# An antibody Fv against a Flavobacteriales thioredoxin

The starting design is an antibody Fv that sits against the C-terminal strands and helix of a thiol reductase thioredoxin from Flavobacteriales. Every structure and binding outcome here comes from computation, and none has been measured.

Target: MIELKEDNLGEVLSKTDKVLVQYGAGWCGNCRIMKPKFKKFAAENPNASFYYVDAEKLPKSRQYADVSNLPTFAAFEKGKIIGQVQTNKLQVLKDFVDEVASN

Starting design: VH: QVQLPESGPRLVKPSETLSLTCSVSGEDDDMNNDYWTWIRQHPGKGLEWIGNINPKETINYSPSLKTRLTISIDTSKNQFYLRLNSATAADTAVYYCARSNFMVLRYKPLMTNMDVWGQGTTVTVSS VL: DIVMTQSPLSLPVTPGEPASISCRSSQSYLSSRSRNLLDWYLQKPGQSPQLLIYLLKRRYSGVPDRFSGSGSGTYFTLKISRVEAEDVGVYYCMQSVGRSITFGQGTKVEIK

Here is the predicted structure of the unmutated complex.
């Protein structure tokens, strides 16, 4: 899992077939709880690229998904969003990752 | 653990409005992240979905009940509500609330499961 | 609306033996990206329904591995590899493909 440092998710999406993103923020408690779980799923799904995006620091990268609550998890295929979920429940995140990454 | 007690009048007169409250408690989630669902079960019969609501997405109603049905939510009170107008004896049932998990695929919310259910409350519609 | 039809409606069982419940939908899921949105619920006597299987074949947390779900198209199956006395109750399949959720009519499982 890569923490995006520059506001350039668009460039990542143009170069990478399957990308999953956790949108979060430093003040977000549930984001901190879910981040290590997302990192674990990244290790389990090597055929997809997993990113963490700070939705407050990286406003251009935020615009690729509907980030109305934190954390938001989004999946992209060939530069287009194919799904998202807002959750702090491990099994819900696992179901989402399995639906979008392992197919 | 999330709990979903249902409350409201147990006896409703014909033609009046059936009104129920589901109070959501627990440590894990705010109501914005899930769909909140009403289901009923007539005496000796199976489960019937009534409708659901998410504060940010949509409200969905069973087609057979839609003309009489209102579902609403107050996230500040952690409650959601059922109103069924013009009640008849056919509305006599056990009413359940449930939490519906969902994800969005291709811009549409998809209900993945109903993992938490209330204990149910019996409503009788009778003179 | 999609109609879900269960068979059998009553299923007497002997503990230790396998059991199978079928659920048939009035419309095919094969042309939909949501084709996996099939759940199984158990309502034990005097209790609220509880989730067993969701997303066609995924067991909910705490559900024993003797329960399994399968199917495709219009035909879906819940199997219990070795029935136990605690498995009695009414089983419902449920679909959530559209904006309208529908249950099967239920299958009552009881000890012979």
């Amino acid at each position: 899992m890569i923490e995006l440092k520059e506001d350039n998710l668009g460039e990542v999406l143009s170069k990478t077939d399957k990308v999953l993103v956790q949108y979060g923020a430093g003040w977000c408690g549930n984001c901190r709880i879910m981040k290590p779980k997302f990192k674990k799923f990244a290790a389990e799904n090597p055929n997809a690229s997993f990113y963490y995006v700070d939705a407050e620091k990286l406003p251009k990268s935020r615009q690729y998904a509907d980030v109305s609550n934190l954390p938001t998890f989004a999946a992209f295929e060939k530069g287009k969003i194919i799904g998202q979920v807002q959750t702090n429940k491990l099994q819900v995140l696992k179901d989402f990752v399995d639906e979008v990454a392992s197919n | 653990q999330v709990q979903l007690p249902e409350s409201g009048p147990r006896l409703v007169k014909p033609s009046e409005t059936l009104s129920l409250t589901c109070s959501v408690s627990g440590e894990d989630d705010d109501m914005n992240n899930d769909y909140w669902t009403w289901i009923r079960q007539h005496p000796g019969k199976g489960l019937e979905w009534i409708g659901n609501i998410n504060p940010k997405e949509t409200i969905n109603y069973s087609p057979s009940l839609k003309t009489r049905l209102t579902i609403s939510i107050d996230t500040s009170k952690n409650q959601f509500y059922l109103r069924l107008n013009s009640a008849t004896a056919a509305d006599t049932a056990v009413y359940y609330c449930a939490r519906s998990n969902f994800m969005v695929l291709r811009y549409k919310p998809l209900m993945t499961n109903m993992d938490v259910w209330g204990q149910g409350t019996t409503v009788t519609v009778s003179s | 609306d999609i109609v879900m039809t269960q068979s059998p409606l009553s299923l007497p069982v002997t503990p230790g033996e396998p059991a199978s419940i079928s659920c048939r939908s009035s419309q095919s899921y094969l042309s939909s990206r949501s084709r996996n949105l099939l759940d199984w619920y158990l309502q034990k006597p005097g209790q609220s329904p509880q989730l067993l299987i969701y997303l066609l074949k995924r067991r909910y947390s705490g559900v024993p591995d003797r329960f399994s779900g399968s199917g495709s198209g219009t035909y879906f199956t819940l199997k219990i590899s070795r029935v136990e006395a605690e498995d009695v109750g009414v089983y419902y399949c449920m679909q959530s493909v559209g904006r309208s959720i529908t249950f099967g009519q239920g299958t009552k499982v009881e000890i012979k």

Numbering runs sequentially along each chain and follows no antibody scheme. In CDR-H3, heavy Val104 and Arg106 form backbone hydrogen bonds with the target strand at Gln84 and Ile82, while heavy Met103 lies between that strand and the helix. Heavy Asp29, Asp34 and Asn101 surround target Lys89, and light Tyr54, Leu55 and Arg58 meet the helix around target Asp95.

Each mutant is built on, and compared with, the parent sequence, meaning the best design so far.

## 1. Light R58K

Light Arg58, in CDR-L2, rests against target Asp95 and forms salt bridges with Asp95 and Asp98. R58K is predicted to enhance affinity and joins the parent sequence.

Lysine keeps the salt bridges but no longer packs against Asp95. Its compact charged tip may suit this acidic patch, though the contacts do not explain the gain.

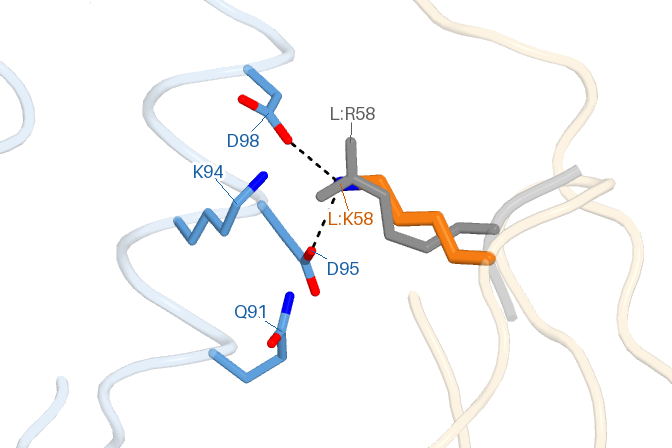
Light R58K with target Gln91, Lys94, Asp95 and Asp98, showing the old side chain in gray, the new one in orange and target residues in blue. Only one of the repeated predictions is pictured each time, with dashes for its possible hydrogen bonds; the text counts only contacts that most of the models share.

## 2. Light Y54L

Light Tyr54, a framework residue, hydrogen-bonds to target Gln91 and Asp95 and lies against Asp95. The Y54L mutant is modelled as binding far less tightly than the parent sequence.

Leucine has no hydroxyl and only grazes Asp95. CDR-H3 contacts also rearrange, and heavy Val104 loses its backbone bond to target Gln84. The tyrosine probably helps position the neighbouring loop as well as gripping the helix.

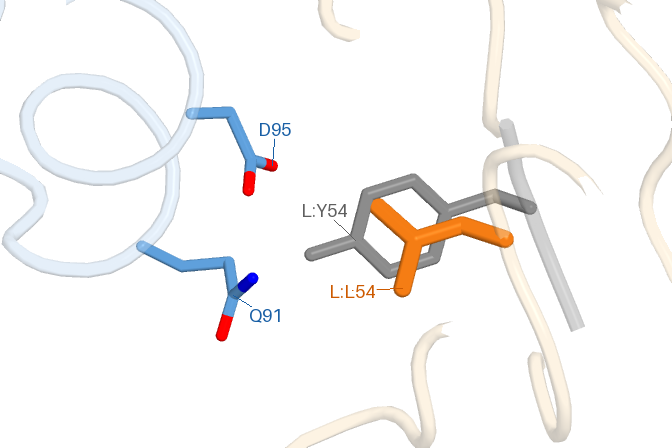
Light Y54L with target Gln91 and Asp95.

## 3. Light S34A

Light Ser34, in CDR-L1, only brushes target Glu99. With S34A, the binder is expected to hold the target about as firmly, and the parent sequence stands.

Alanine makes no lasting contact, and gains and losses elsewhere appear to balance. The serine hydroxyl seems to contribute little.

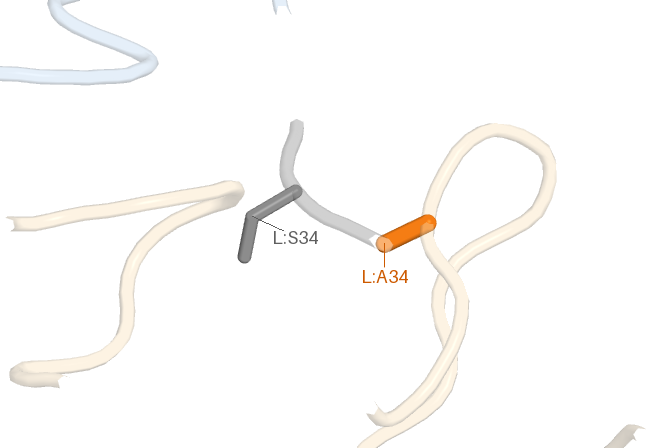
Light S34A, with the old binder laid onto the new pose and no target residue near enough to draw.

## 4. Light R33K and R35D

In CDR-L1, light Arg33 skims target Glu77, Ile82 and Glu99, and light Arg35 forms a salt bridge with Glu99. Together the substitutions lower predicted affinity and are not kept.

Neither new residue keeps steady contact with the target. Reversing a charge beside Glu99 is a plausible cause, but its effect cannot be separated from that of R33K.

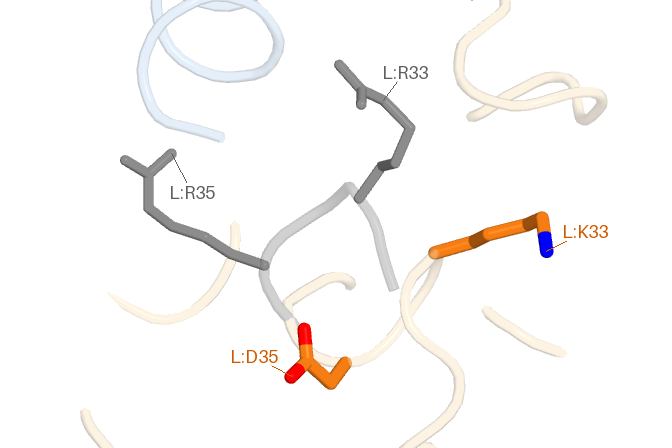
Light R33K and R35D, with the old binder laid onto the new pose and no target residue near enough to draw.

## 5. Heavy R99K and R106V

In CDR-H3, heavy Arg99 sits near the like charge of target Lys89, and heavy Arg106 pairs its backbone with target Ile82. This mutant is computed to bind less tightly and is set aside.

Lysine leaves the like charges close together, and valine retains the backbone bond. Heavy Met103 slips off target Glu99, but the contacts offer no clear explanation.

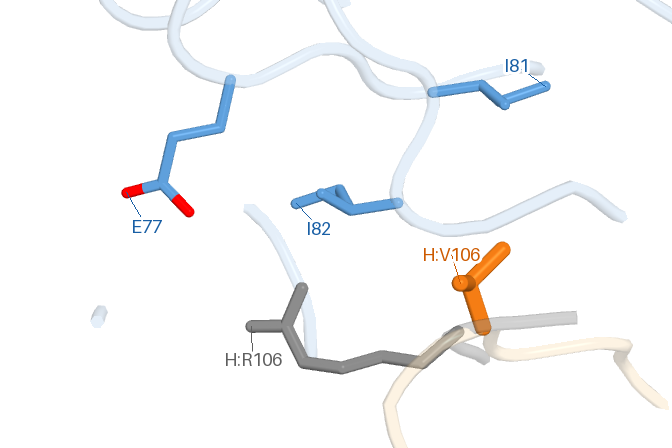
Heavy R106V with target Glu77, Ile81 and Ile82.

## 6. Light S34N and Y54D

Light Ser34 lies at the fringe of target Glu99, while light Tyr54 bonds to target Gln91 and Asp95. With these substitutions, the predicted hold is far weaker, so the parent sequence remains.

The complex cannot be modelled with confidence, leaving the new contacts unknown. Aspartate would remove the ring and put negative charge near Asp95, a likely problem, though S34N may contribute.

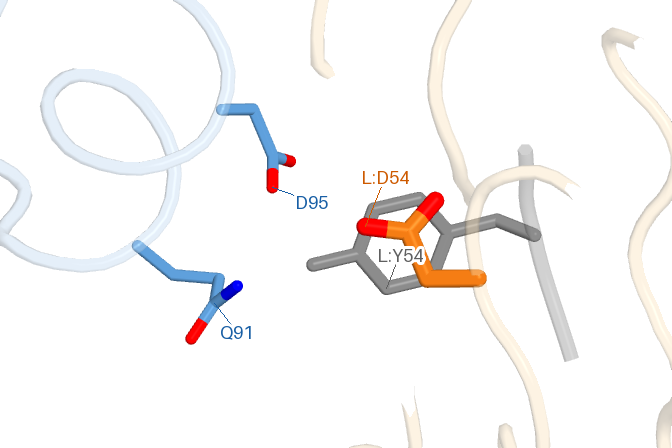
Light Y54D with target Gln91 and Asp95.

## 7. Heavy D28W and D30Q

In the parent sequence's CDR-H1, heavy Asp28 has no stable target contact, and heavy Asp30 hydrogen-bonds to target Asn69. The pair sharply lowers predicted affinity and is dropped.

Glutamine keeps the Asn69 bond and tryptophan just reaches target Asn88, but the pose shifts and heavy Val104 loses its backbone bond to target Gln84. Added bulk or reduced negative charge near target Lys89 could be responsible.

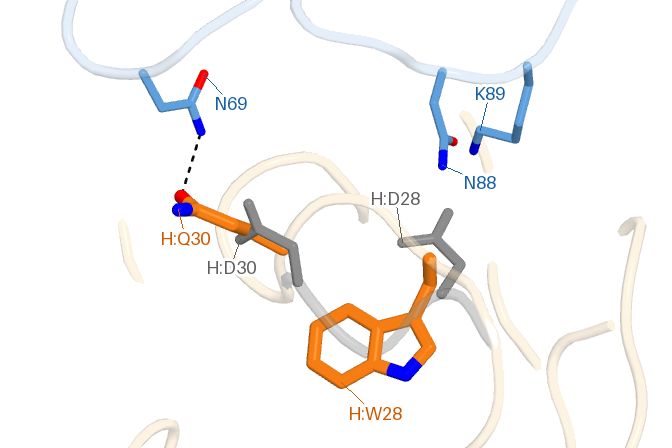
Heavy D28W and D30Q with target Asn69, Asn88 and Lys89.

## 8. Heavy F102Y and light Y54W

Heavy Phe102, in CDR-H3, makes glancing contact with target Val85, and light Tyr54 bonds to target Gln91 and Asp95. The mutant is predicted to bind much less tightly and is not adopted.

No reliable arrangement of the complex emerges. Tryptophan is larger than tyrosine and cannot reproduce its hydroxyl geometry, which may matter, but F102Y is not tested alone.

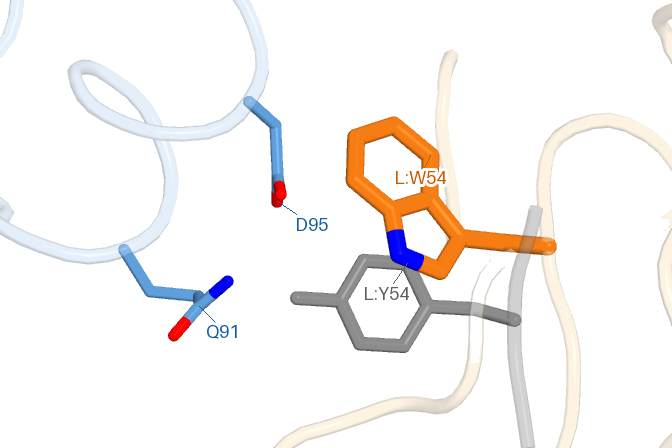
Light Y54W with target Gln91 and Asp95.

## 9. Heavy F102L and Y107R

Heavy Phe102 grazes target Val85, and heavy Tyr107, further along CDR-H3, rests on target Ile81. With both replaced, the binder is expected to hold the target far less firmly, and the parent sequence is unchanged.

Leucine still grazes Val85, while arginine leaves Ile81 and only brushes target Ile82. Losing these rings may alter the loop's shape, although neither substitution can be singled out.

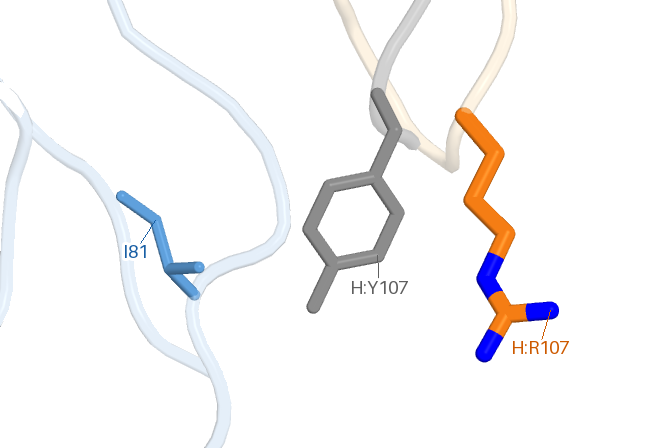
Heavy Y107R with target Ile81.

## 10. Light K58H

Light Lys58 forms salt bridges with target Asp95 and Asp98. K58H greatly reduces predicted affinity, so lysine stays.

Histidine makes no sustained contact. Being shorter and mostly uncharged at neutral pH, it probably lacks the reach and charge that lysine and arginine both supply.

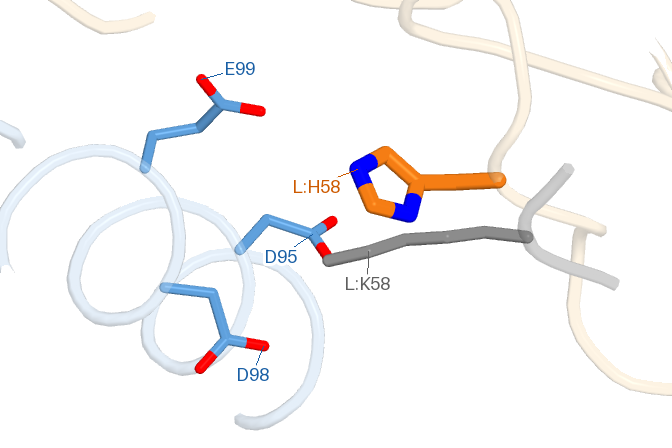
Light K58H with target Asp95, Asp98 and Glu99.

## 11. Light R35S and Y54F

Light Arg35 pairs with target Glu99, and light Tyr54 hydrogen-bonds to target Gln91 and Asp95. This mutant is modelled as binding far less tightly and is discarded.

Phenylalanine still lies against Asp95 but cannot make the hydrogen bonds, and serine loses the salt bridge. Light Leu55 also comes away from Asp95. The result fits a need for the tyrosine hydroxyl, although the lost charge could share the blame.

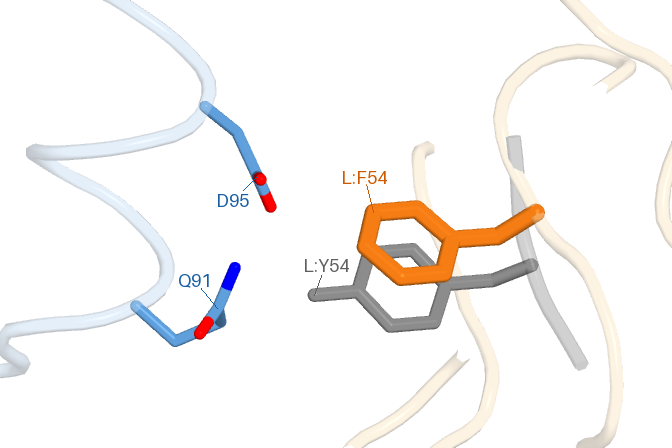
Light Y54F with target Gln91 and Asp95.

## 12. Heavy M103F

Heavy Met103 nestles among target Val85, Asp95, Phe96 and Glu99. With M103F, the predicted hold is firmer, and this mutant becomes the parent sequence.

Phenylalanine touches the same residues, and its broad, rigid ring probably fills this partly hydrophobic groove better than flexible methionine. Heavy Arg106 gains a salt bridge with target Glu77, while heavy Tyr107 leaves target Ile81.

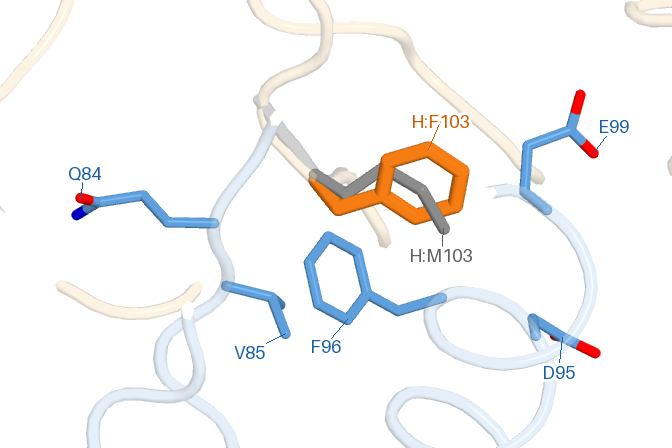
Heavy M103F with target Gln84, Val85, Asp95, Phe96 and Glu99.

## 13. Heavy T112L and light R33Y

Neither heavy Thr112, in CDR-H3, nor light Arg33 has a steady target contact in the current parent sequence. The pair raises predicted affinity, and both substitutions are carried forward.

Leucine reaches target Val92 and Asp95, while the new tyrosine makes no lasting contact. Extra nonpolar packing on the helix is the likeliest explanation, but the substitutions are only tested together.

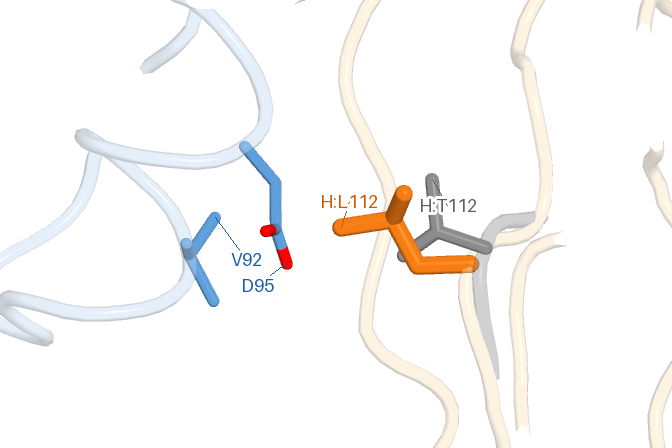
Heavy T112L with target Val92 and Asp95.

## 14. Heavy N101D

Heavy Asn101, in CDR-H3, hydrogen-bonds to target Lys89 and sits against target Val92. The N101D mutant is computed to bind far less tightly, so asparagine is retained.

Aspartate forms a salt bridge with Lys89 and keeps the Val92 contact, while heavy Arg99 stops packing against Lys89. These changes do not readily explain so large a loss. Partly burying a charge beside valine may cost more than the salt bridge returns.

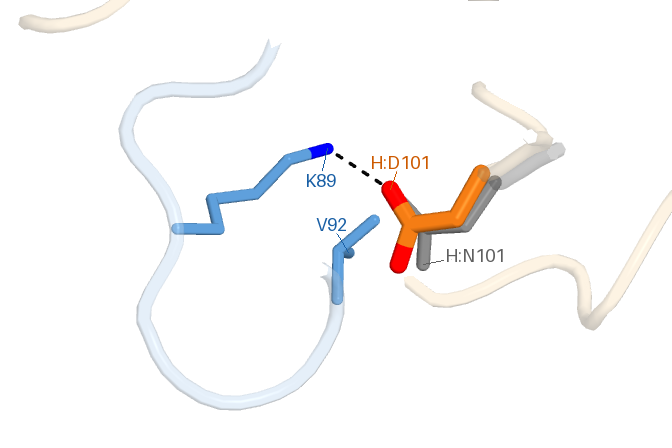
Heavy N101D with target Lys89 and Val92.

## 15. Heavy V104T and P109T

In CDR-H3, heavy Val104 pairs its backbone with target Gln84, and heavy Pro109 has no persistent target contact. With these substitutions, the modelled hold is about as firm, and the parent sequence stands.

Heavy Thr104 preserves the pairing and adds a hydrogen bond to the Gln84 backbone, while heavy Thr109 stays clear of the target. The new bond may simply replace one with water, or be offset by a looser loop without proline.

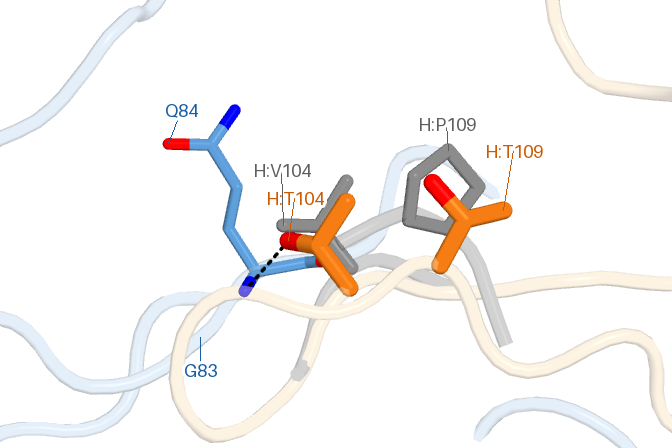
Heavy V104T and P109T with target Gly83 and Gln84.

## 16. Heavy N33D

Heavy Asn33, in CDR-H1, now lies against target Gln86. N33D leaves predicted affinity about the same and is not carried forward.

Aspartate keeps that contact and adds a hydrogen bond to Gln86. This polar site seems to accept either of these similarly shaped side chains.

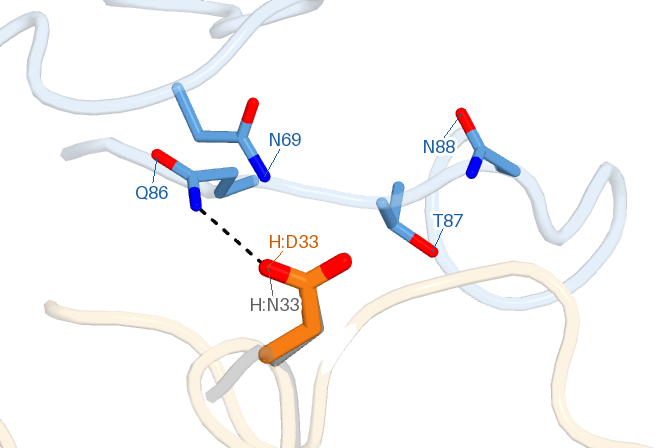
Heavy N33D with target Asn69, Gln86, Thr87 and Asn88.

## The final design

The best design is mutant 13, which carries heavy M103F and T112L with light R33Y and R58K. Its interface is modelled with confidence, and it is predicted to bind far better than the start.

Final sequence: VH: QVQLPESGPRLVKPSETLSLTCSVSGEDDDMNNDYWTWIRQHPGKGLEWIGNINPKETINYSPSLKTRLTISIDTSKNQFYLRLNSATAADTAVYYCARSNFFVLRYKPLMLNMDVWGQGTTVTVSS VL: DIVMTQSPLSLPVTPGEPASISCRSSQSYLSSYSRNLLDWYLQKPGQSPQLLIYLLKKRYSGVPDRFSGSGSGTYFTLKISRVEAEDVGVYYCMQSVGRSITFGQGTKVEIK

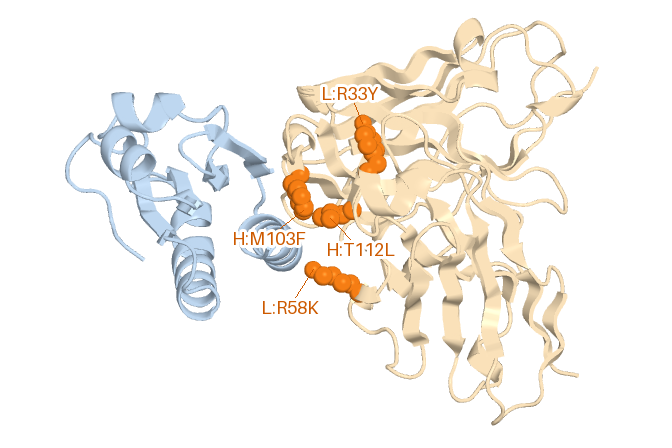
The whole final complex, with the target in pale blue, the binder in pale orange and side chains that differ from the start as orange spheres.

## What this target wants

Along the acidic helix, the predictions favor tyrosine at light 54, bonding to target Gln91 and Asp95, and a long cation at light 58, preferably lysine, for Asp95 and Asp98. They also support keeping light Arg35 near target Glu99, though it is only changed alongside other residues.

In CDR-H3, they favor phenylalanine at heavy 103 against target Val85 and Phe96, probably leucine at heavy 112 against Val92, and neutral asparagine at heavy 101 beside Lys89. The best model also retains backbone pairing from heavy 104 and 106 to the target strand, and salt bridges from heavy Asp29 and Asp34 to target Lys89.

The predictions argue against replacing light Tyr54, placing histidine at light 58 or putting aspartate at heavy 101. An added hydrogen bond or salt bridge does not by itself promise a gain, and better filling of the nonpolar surface looks more rewarding.